The binder covers a patch of the ester cyclase from Tabrizicola sp. TH137 where largely hydrophobic strands meet helical segments, polar loops and the start of the chain. It is a 125-residue nanobody (VHH), numbered sequentially rather than by an antibody scheme.

Target sequence: MRIFYETFNQNDPNLLDQIIAEDWVHIPAGQGEEPGREGFKKMIPGFAATFADGNLVIEDIVQEGNKVAVRSTYTAKQIGPFAGFPAKGREFTIMTIDIHEFNEEGMVQTTWHLEDWLGGLFQMGAFEQ

Starting binder: DVQLVESGGGLVQPGGSLRLSCAASGRTYKIFTVGWFRQAPGKEREFVVAINIIGDTYDAVSLEGRFTISRDNAKNTVYLQINSLRPEDTAVYYCASLNRVDLRDAEDPSEYDYWGQGTLVTVSS

Backbone model:
């Protein structure tokens, strides 16, 4: 299992010290996320409180130069409020895409990311009456 | 140029454990995948395990999960933890690097650009 993606699976923010730069840039930044590696680490407990049994599996990897694009599948169960919607305890599966740019020290300097949260919200029952 | 230096080899008893290190220097930003190979006396070089820069791994099936690879990009070092050592694990262990994150064909030694000098692991019988 991959250290960056294992951070979410094991809820261990200290794994990030091995792969992302201190001044790492997360694009887009999450709502309320402070800049840099330490800011991202602070978001992990809240993520773990929202989603149980998270499993992030890499499906495909594409490299051009110092950029690596990763397509993954994220499966979890909503156990806390998310995006203003209460938890209904449902399992969901979504696609994620990350583009990591590595610096000359071999650390991730920038990550652009996108998750299919709209698809996830439908699966979580957010728009049901 | 990339330089790779293995360390941590030695004489160990059956059932013991050993941690090998592969320290990289030079143009280390081009090291996207590191693989471990071993060569026992009189045998062909054998693939053990590989890890890429994002931590994805690919293991030789025959090794039954006794070999765990890890990577610390901040230290430019890859580690191989060998547990439950057996006499048949006696070999010279080599690390090698390639500038490709994709682990397809990572078991093929001809895919690798740079090689270390090797470190000897001897398991007493």
């Amino acid at each position: 299992m991959r250290i960056f993606y294992e951070t979410f699976n094991q809820n261990d923010p200290n794994l990030l010290d091995q792969i992302i730069a201190e001044d790492w840039v997360h694009i887009p930044a999450g709502q309320g996320e402070e800049p840099g590696r330490e800011g991202f680490k602070k978001m992990i407990p809240g993520f773990a409180a929202t989603f149980a049994d998270g499993n992030l599996v890499i499906e495909d990897i594409v490299q051009e130069g110092n950029k690596v694009a990763v397509r993954s599948t994220y499966t979890a169960k909503q156990i806390g409020p998310f995006a203003g919607f209460p938890a209904k305890g449902r399992e969901f599966t979504i696609m994620t895409i990350d583009i990591h740019e590595f610096n000359e020290e071999g650390m991730v300097q920038t990550t652009w990311h996108l998750e299919d949260w709209l698809g996830g919200l439908f699966q979580m029952g957010a728009f049901e009456q | 140029d990339v330089q790779l230096v293995e360390s941590g080899g030695g004489l160990v008893q059956p059932g013991g454990s050993l941690r090998l290190s592969c320290a990289a220097s030079g143009r280390t930003y081009k090291i996207f995948t590191v693989g471990w190979f071993r060569q026992a006396p009189g045998k062909e070089r054998e693939f053990v395990v590989a890890i890429n820069i994002i931590g994805d791994t690919y293991d030789a099936v025959s090794l039954e999960g006794r070999f765990t690879i890890s990577r610390d990009n901040a230290k430019n070092t890859v580690y191989l933890q060998i547990n439950s050592l057996r006499p048949e694990d006696t070999a010279v262990y080599y690390c090698a690097s390639l500038n490709r994150v994709d682990l397809r064909d990572a078991e093929d030694p001809s895919e690798y650009d740079y090689w270390g000098q090797g470190t000897l692991v001897t398991v007493s019988s």

All structures and effects on binding here are computed, not measured. Each round makes swaps in the template, the best design so far.

## Round 1: Y29Q+D56V

Binder Tyr29 in CDR1 rests against target Glu104, and Asp56 in CDR2 forms a salt bridge with target Arg2. Y29Q+D56V improves predicted affinity and becomes the template.

Gln29 keeps the same partner, while Val56 only grazes target Arg2, Ile58 and Ile61. The salt bridge appears dispensable, but the contacts do not explain the gain, and neither swap can be credited alone.

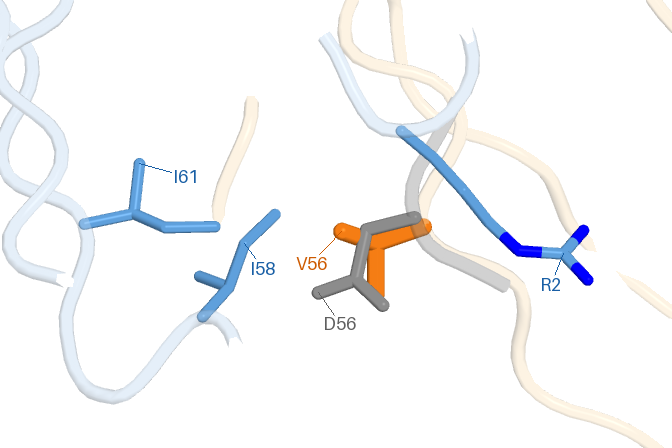
D56V beside target Arg2, Ile58 and Ile61, with the old side chain gray, the new one orange and target residues blue. Only one of the repeated predictions is pictured each time, with dashes for its possible hydrogen bonds; a bond that most other predictions lack is treated as absent in the text.

## Round 2: F32I+G55K

Phe32 in CDR1 lies against target Gln63 and Val68; Gly55 in CDR2 skims target Met1 and Arg2. The modelled outcome is a greatly destabilized complex, so the template stays.

The variant cannot be placed reliably. Losing the aromatic ring could be responsible, as could adding positive charge near target Arg2.

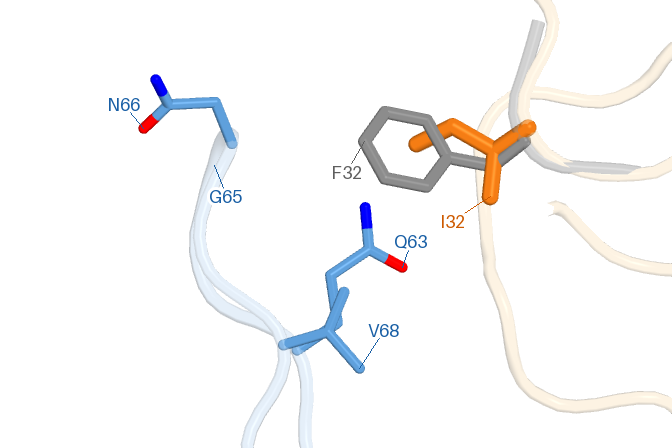
F32I overlaid on the earlier pose, with target Gln63, Gly65, Asn66 and Val68.

## Round 3: I54Q+N99S

Ile54 in CDR2 contacts target Met1, Ile61 and Phe102 and shares backbone hydrogen bonds with target Met1 and Arg2. Asn99 in CDR3 brushes target Gln63. Set against the template, this variant is predicted to be a far weaker binder and is dropped.

No dependable pose emerges. A polar amide plausibly suits this hydrophobic patch poorly, though N99S may contribute.

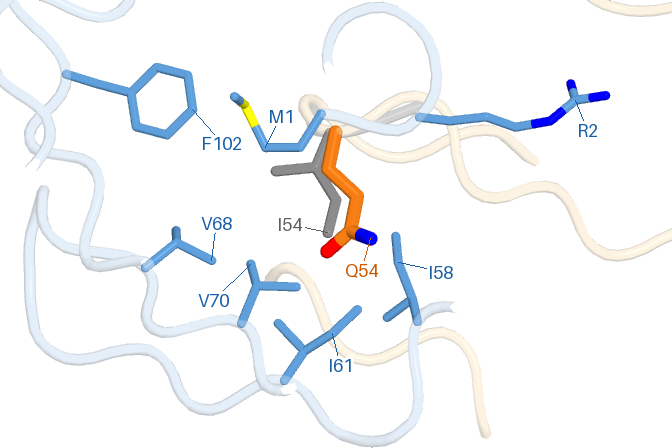
I54Q overlaid on the earlier pose, near target Met1, Ile61 and Phe102.

## Round 4: V101A

Consider Val101 in CDR3, which touches target Ile61 and Gln63, its backbone hydrogen-bonded to the latter. With V101A, predicted affinity is neither appreciably raised nor lowered, and valine stays.

Ala101 keeps the hydrogen bond and meets target Val68, while other contacts come and go. A backbone bond needs no particular side chain, which may explain the tolerance.

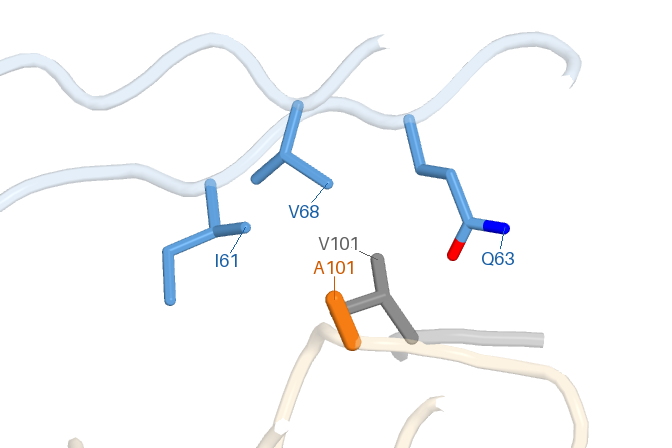
V101A with target Ile61, Gln63 and Val68.

## Round 5: F32Y

Binder Phe32 sits on target Gln63 and Val68. Once F32Y is in the sequence, affinity is expected to be about unchanged, and the swap is not kept.

Tyr32 trades the target Val68 contact for a hydrogen bond to the backbone of target Gly65, and binder Val56 reaches target Tyr5. These changes may offset one another.

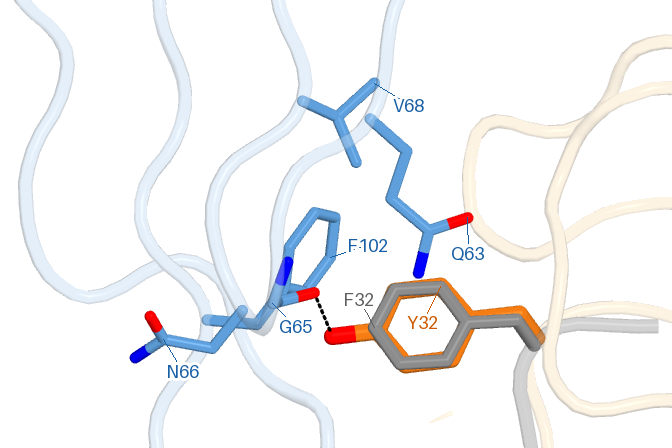
F32Y with target Gln63, Gly65 and Val68.

## Round 6: G55W

Binder Gly55, lacking a side chain, scarcely reaches target Met1 and Arg2. According to the structural model, G55W increases binding, and it joins the template.

Trp55 lies against target Ile3, Gln18 and Ile19, and framework Ala74 gains a backbone hydrogen bond with target Gln18. The broad indole probably helps by burying previously uncovered surface.

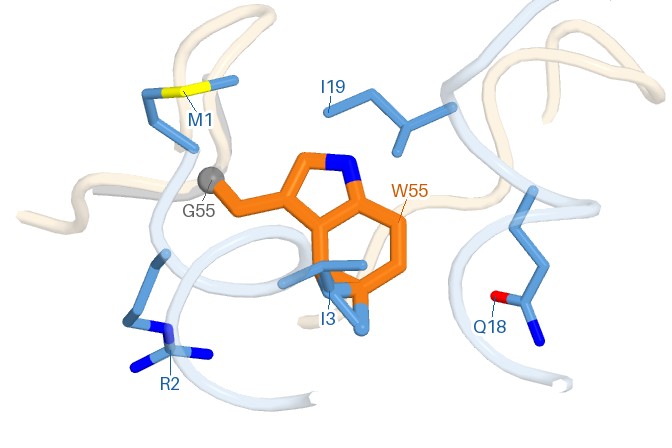
G55W with target Ile3, Gln18 and Ile19.

## Round 7: F32L

Binder Phe32 now leans on target Gln63. F32L sharply weakens predicted affinity and is discarded.

No reliable pose results. Leucine is also hydrophobic, so the position seems to need a flat aromatic ring in particular.

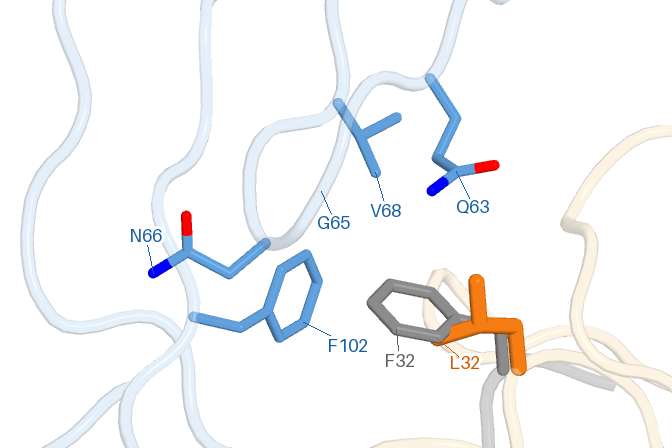
F32L with target Gln63, Val68 and Phe102.

## Round 8: W55F

Binder Trp55 spans target Ile3, Gln18 and Ile19. The computed outcome of W55F is a less stable complex, so tryptophan stays.

Phe55 no longer reaches target Ile3. Framework Asn73 loses its contact with target Ile19 and its hydrogen bond to target Gly106, and binder Ala74 loses its bond to target Gln18. The larger ring may also steady these neighbouring contacts.

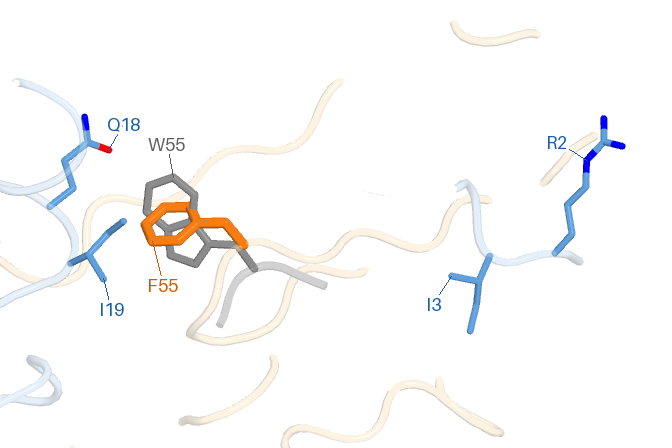
W55F with target Arg2, Ile3, Gln18 and Ile19.

## Round 9: I53V

Ile53 in CDR2 nestles against target Phe102 and Gly106. Compared with the template, the I53V variant is a far weaker binder in the model and is set aside.

Val53 retains only target Phe102. Binder Asn73 leaves target Ile19, and binder Ala74 loses its hydrogen bond with target Gln18. So large a cost for one carbon suggests a close fit.

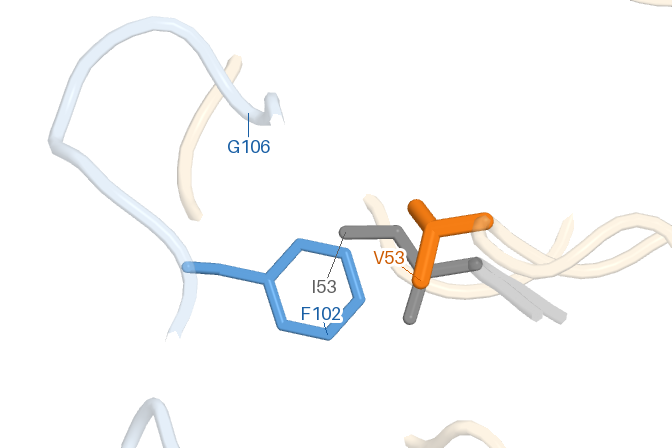
I53V with target Phe102 and Gly106.

## Round 10: W55G+V101L

Consider binder Trp55, covering target Ile3, Gln18 and Ile19, and binder Val101, contacting target Ile61, Gln63 and Val68. With both swapped, predicted affinity is greatly lowered, and the template stands.

The pose is uncertain. Removing the indole presumably costs binding, but this sequence differs from the round 1 template only by Leu101, so leucine probably fits poorly too.

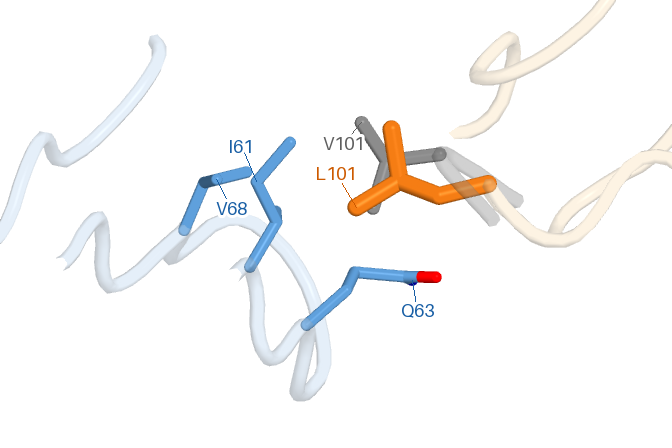
V101L with target Ile61, Gln63 and Val68.

## Round 11: F32Y+T57D

Binder Phe32 contacts target Gln63, while Thr57 in CDR2 just reaches target Arg2. Once both swaps are in, predicted affinity is higher, and both carry forward.

Tyr32 keeps the same partner, and Asp57 forms a salt bridge with target Arg2. That charge pairing is the likelier cause, since F32Y alone is neutral in round 5, albeit on an earlier template.

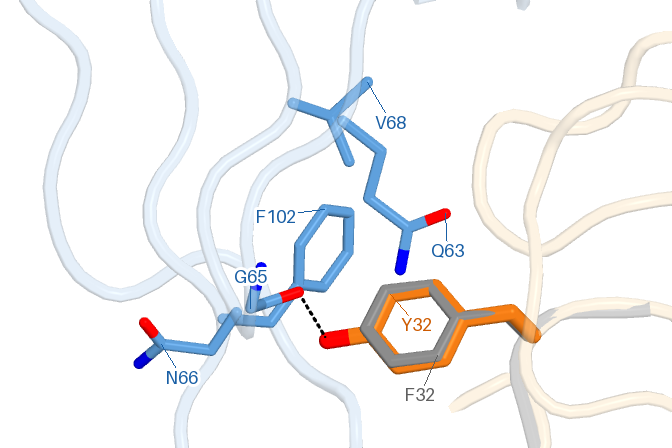
F32Y with target Gln63, Asn66 and Phe102.

## Round 12: T28I+I53T

Thr28 in CDR1 grazes target Glu104, and binder Ile53 presses on target Phe102 and Gly106. According to the model, the pair greatly decreases binding, and neither is kept.

There is no trustworthy pose. Smaller, polar Thr53 is suspect given the I53V result, but T28I is not tested separately.

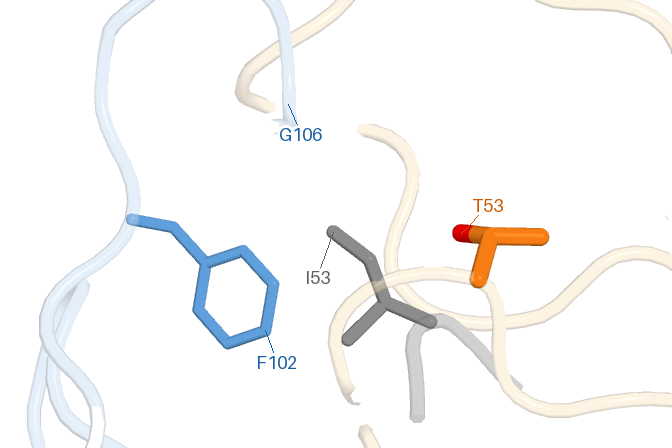
I53T overlaid on the earlier pose, with target Phe102 and Gly106.

## Round 13: Y32W

Binder Tyr32 rests on target Gln63. Y32W improves predicted affinity and enters the template.

Trp32 extends to target Asn66 and Phe102 as well. Binder Val56 picks up target Met1, while binder Ile54 loses target Met1 and Val68. The wider ring likely covers this surface more fully.

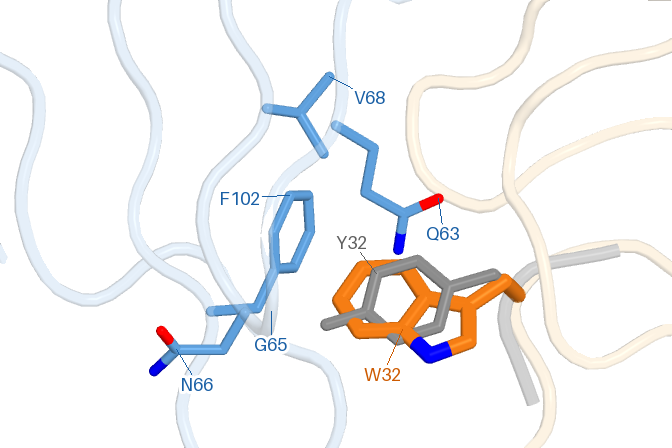
Y32W with target Gln63, Asn66 and Phe102.

## Round 14: I54S+R100T

Binder Ile54 sits against target Ile61 and Phe102; Arg100 in CDR3 makes slight contact with target Gln63. The predicted outcome is a severely destabilized complex, so the template is retained.

The binder's placement is unresolved. As in round 3, a polar residue at 54 may forfeit hydrophobic packing, but neither round isolates that change.

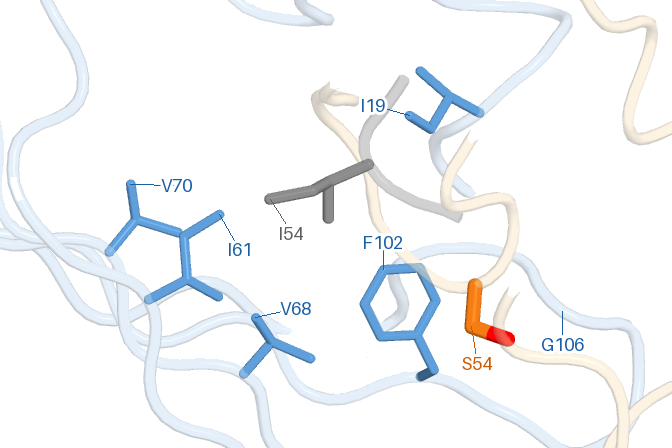
I54S overlaid on the earlier pose, near target Ile61, Val68 and Phe102.

## Round 15: I53Y

Binder Ile53 fits against target Phe102 and Gly106. Set against the template, I53Y is predicted to bind far more weakly and is dropped.

No credible pose is found. Tyrosine may be too bulky for a space that valine underfills.

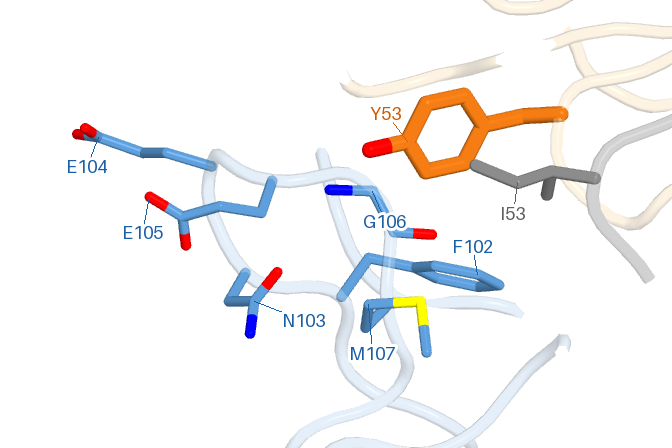
I53Y overlaid on the earlier pose, near target Phe102, Glu104 and Gly106.

## The resulting design

The best design comes from round 13 and carries Y29Q+F32W+G55W+D56V+T57D. It is predicted to bind far better than the start, with a confidently modelled interface.

Final binder: DVQLVESGGGLVQPGGSLRLSCAASGRTQKIWTVGWFRQAPGKEREFVVAINIIWVDYDAVSLEGRFTISRDNAKNTVYLQINSLRPEDTAVYYCASLNRVDLRDAEDPSEYDYWGQGTLVTVSS

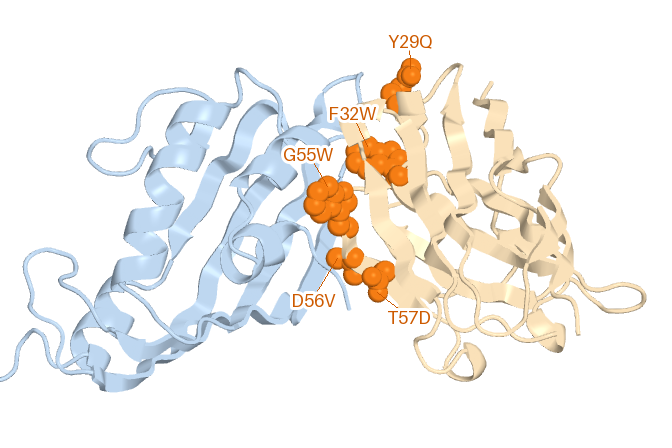
The final complex, with the target pale blue, the binder pale orange and side chains that differ from the start as orange spheres.

The predictions favor a hydrophobic CDR2 core: Ile53 against target Phe102 and Gly106, Ile54 against target Ile61 and Phe102, and Trp55 across target Phe4, Leu15, Gln18 and Ile19. CDR1 position 32 calls for an aromatic ring, tryptophan being the best tried.

Around that core, they appear to favor binder Asp57 near target Arg2, though in the final model it hydrogen-bonds to that residue's backbone instead of forming a salt bridge. Framework Asn73 and Ala74 bond through their backbones to target Gln18, as binder position 101 does to target Gln63, where valine or alanine serves.

The predictions argue against an aliphatic residue at binder position 32, resizing Ile53 and shrinking Trp55. Less certainly, because the evidence comes from paired swaps, they also disfavor polar residues at 54 and leucine at 101.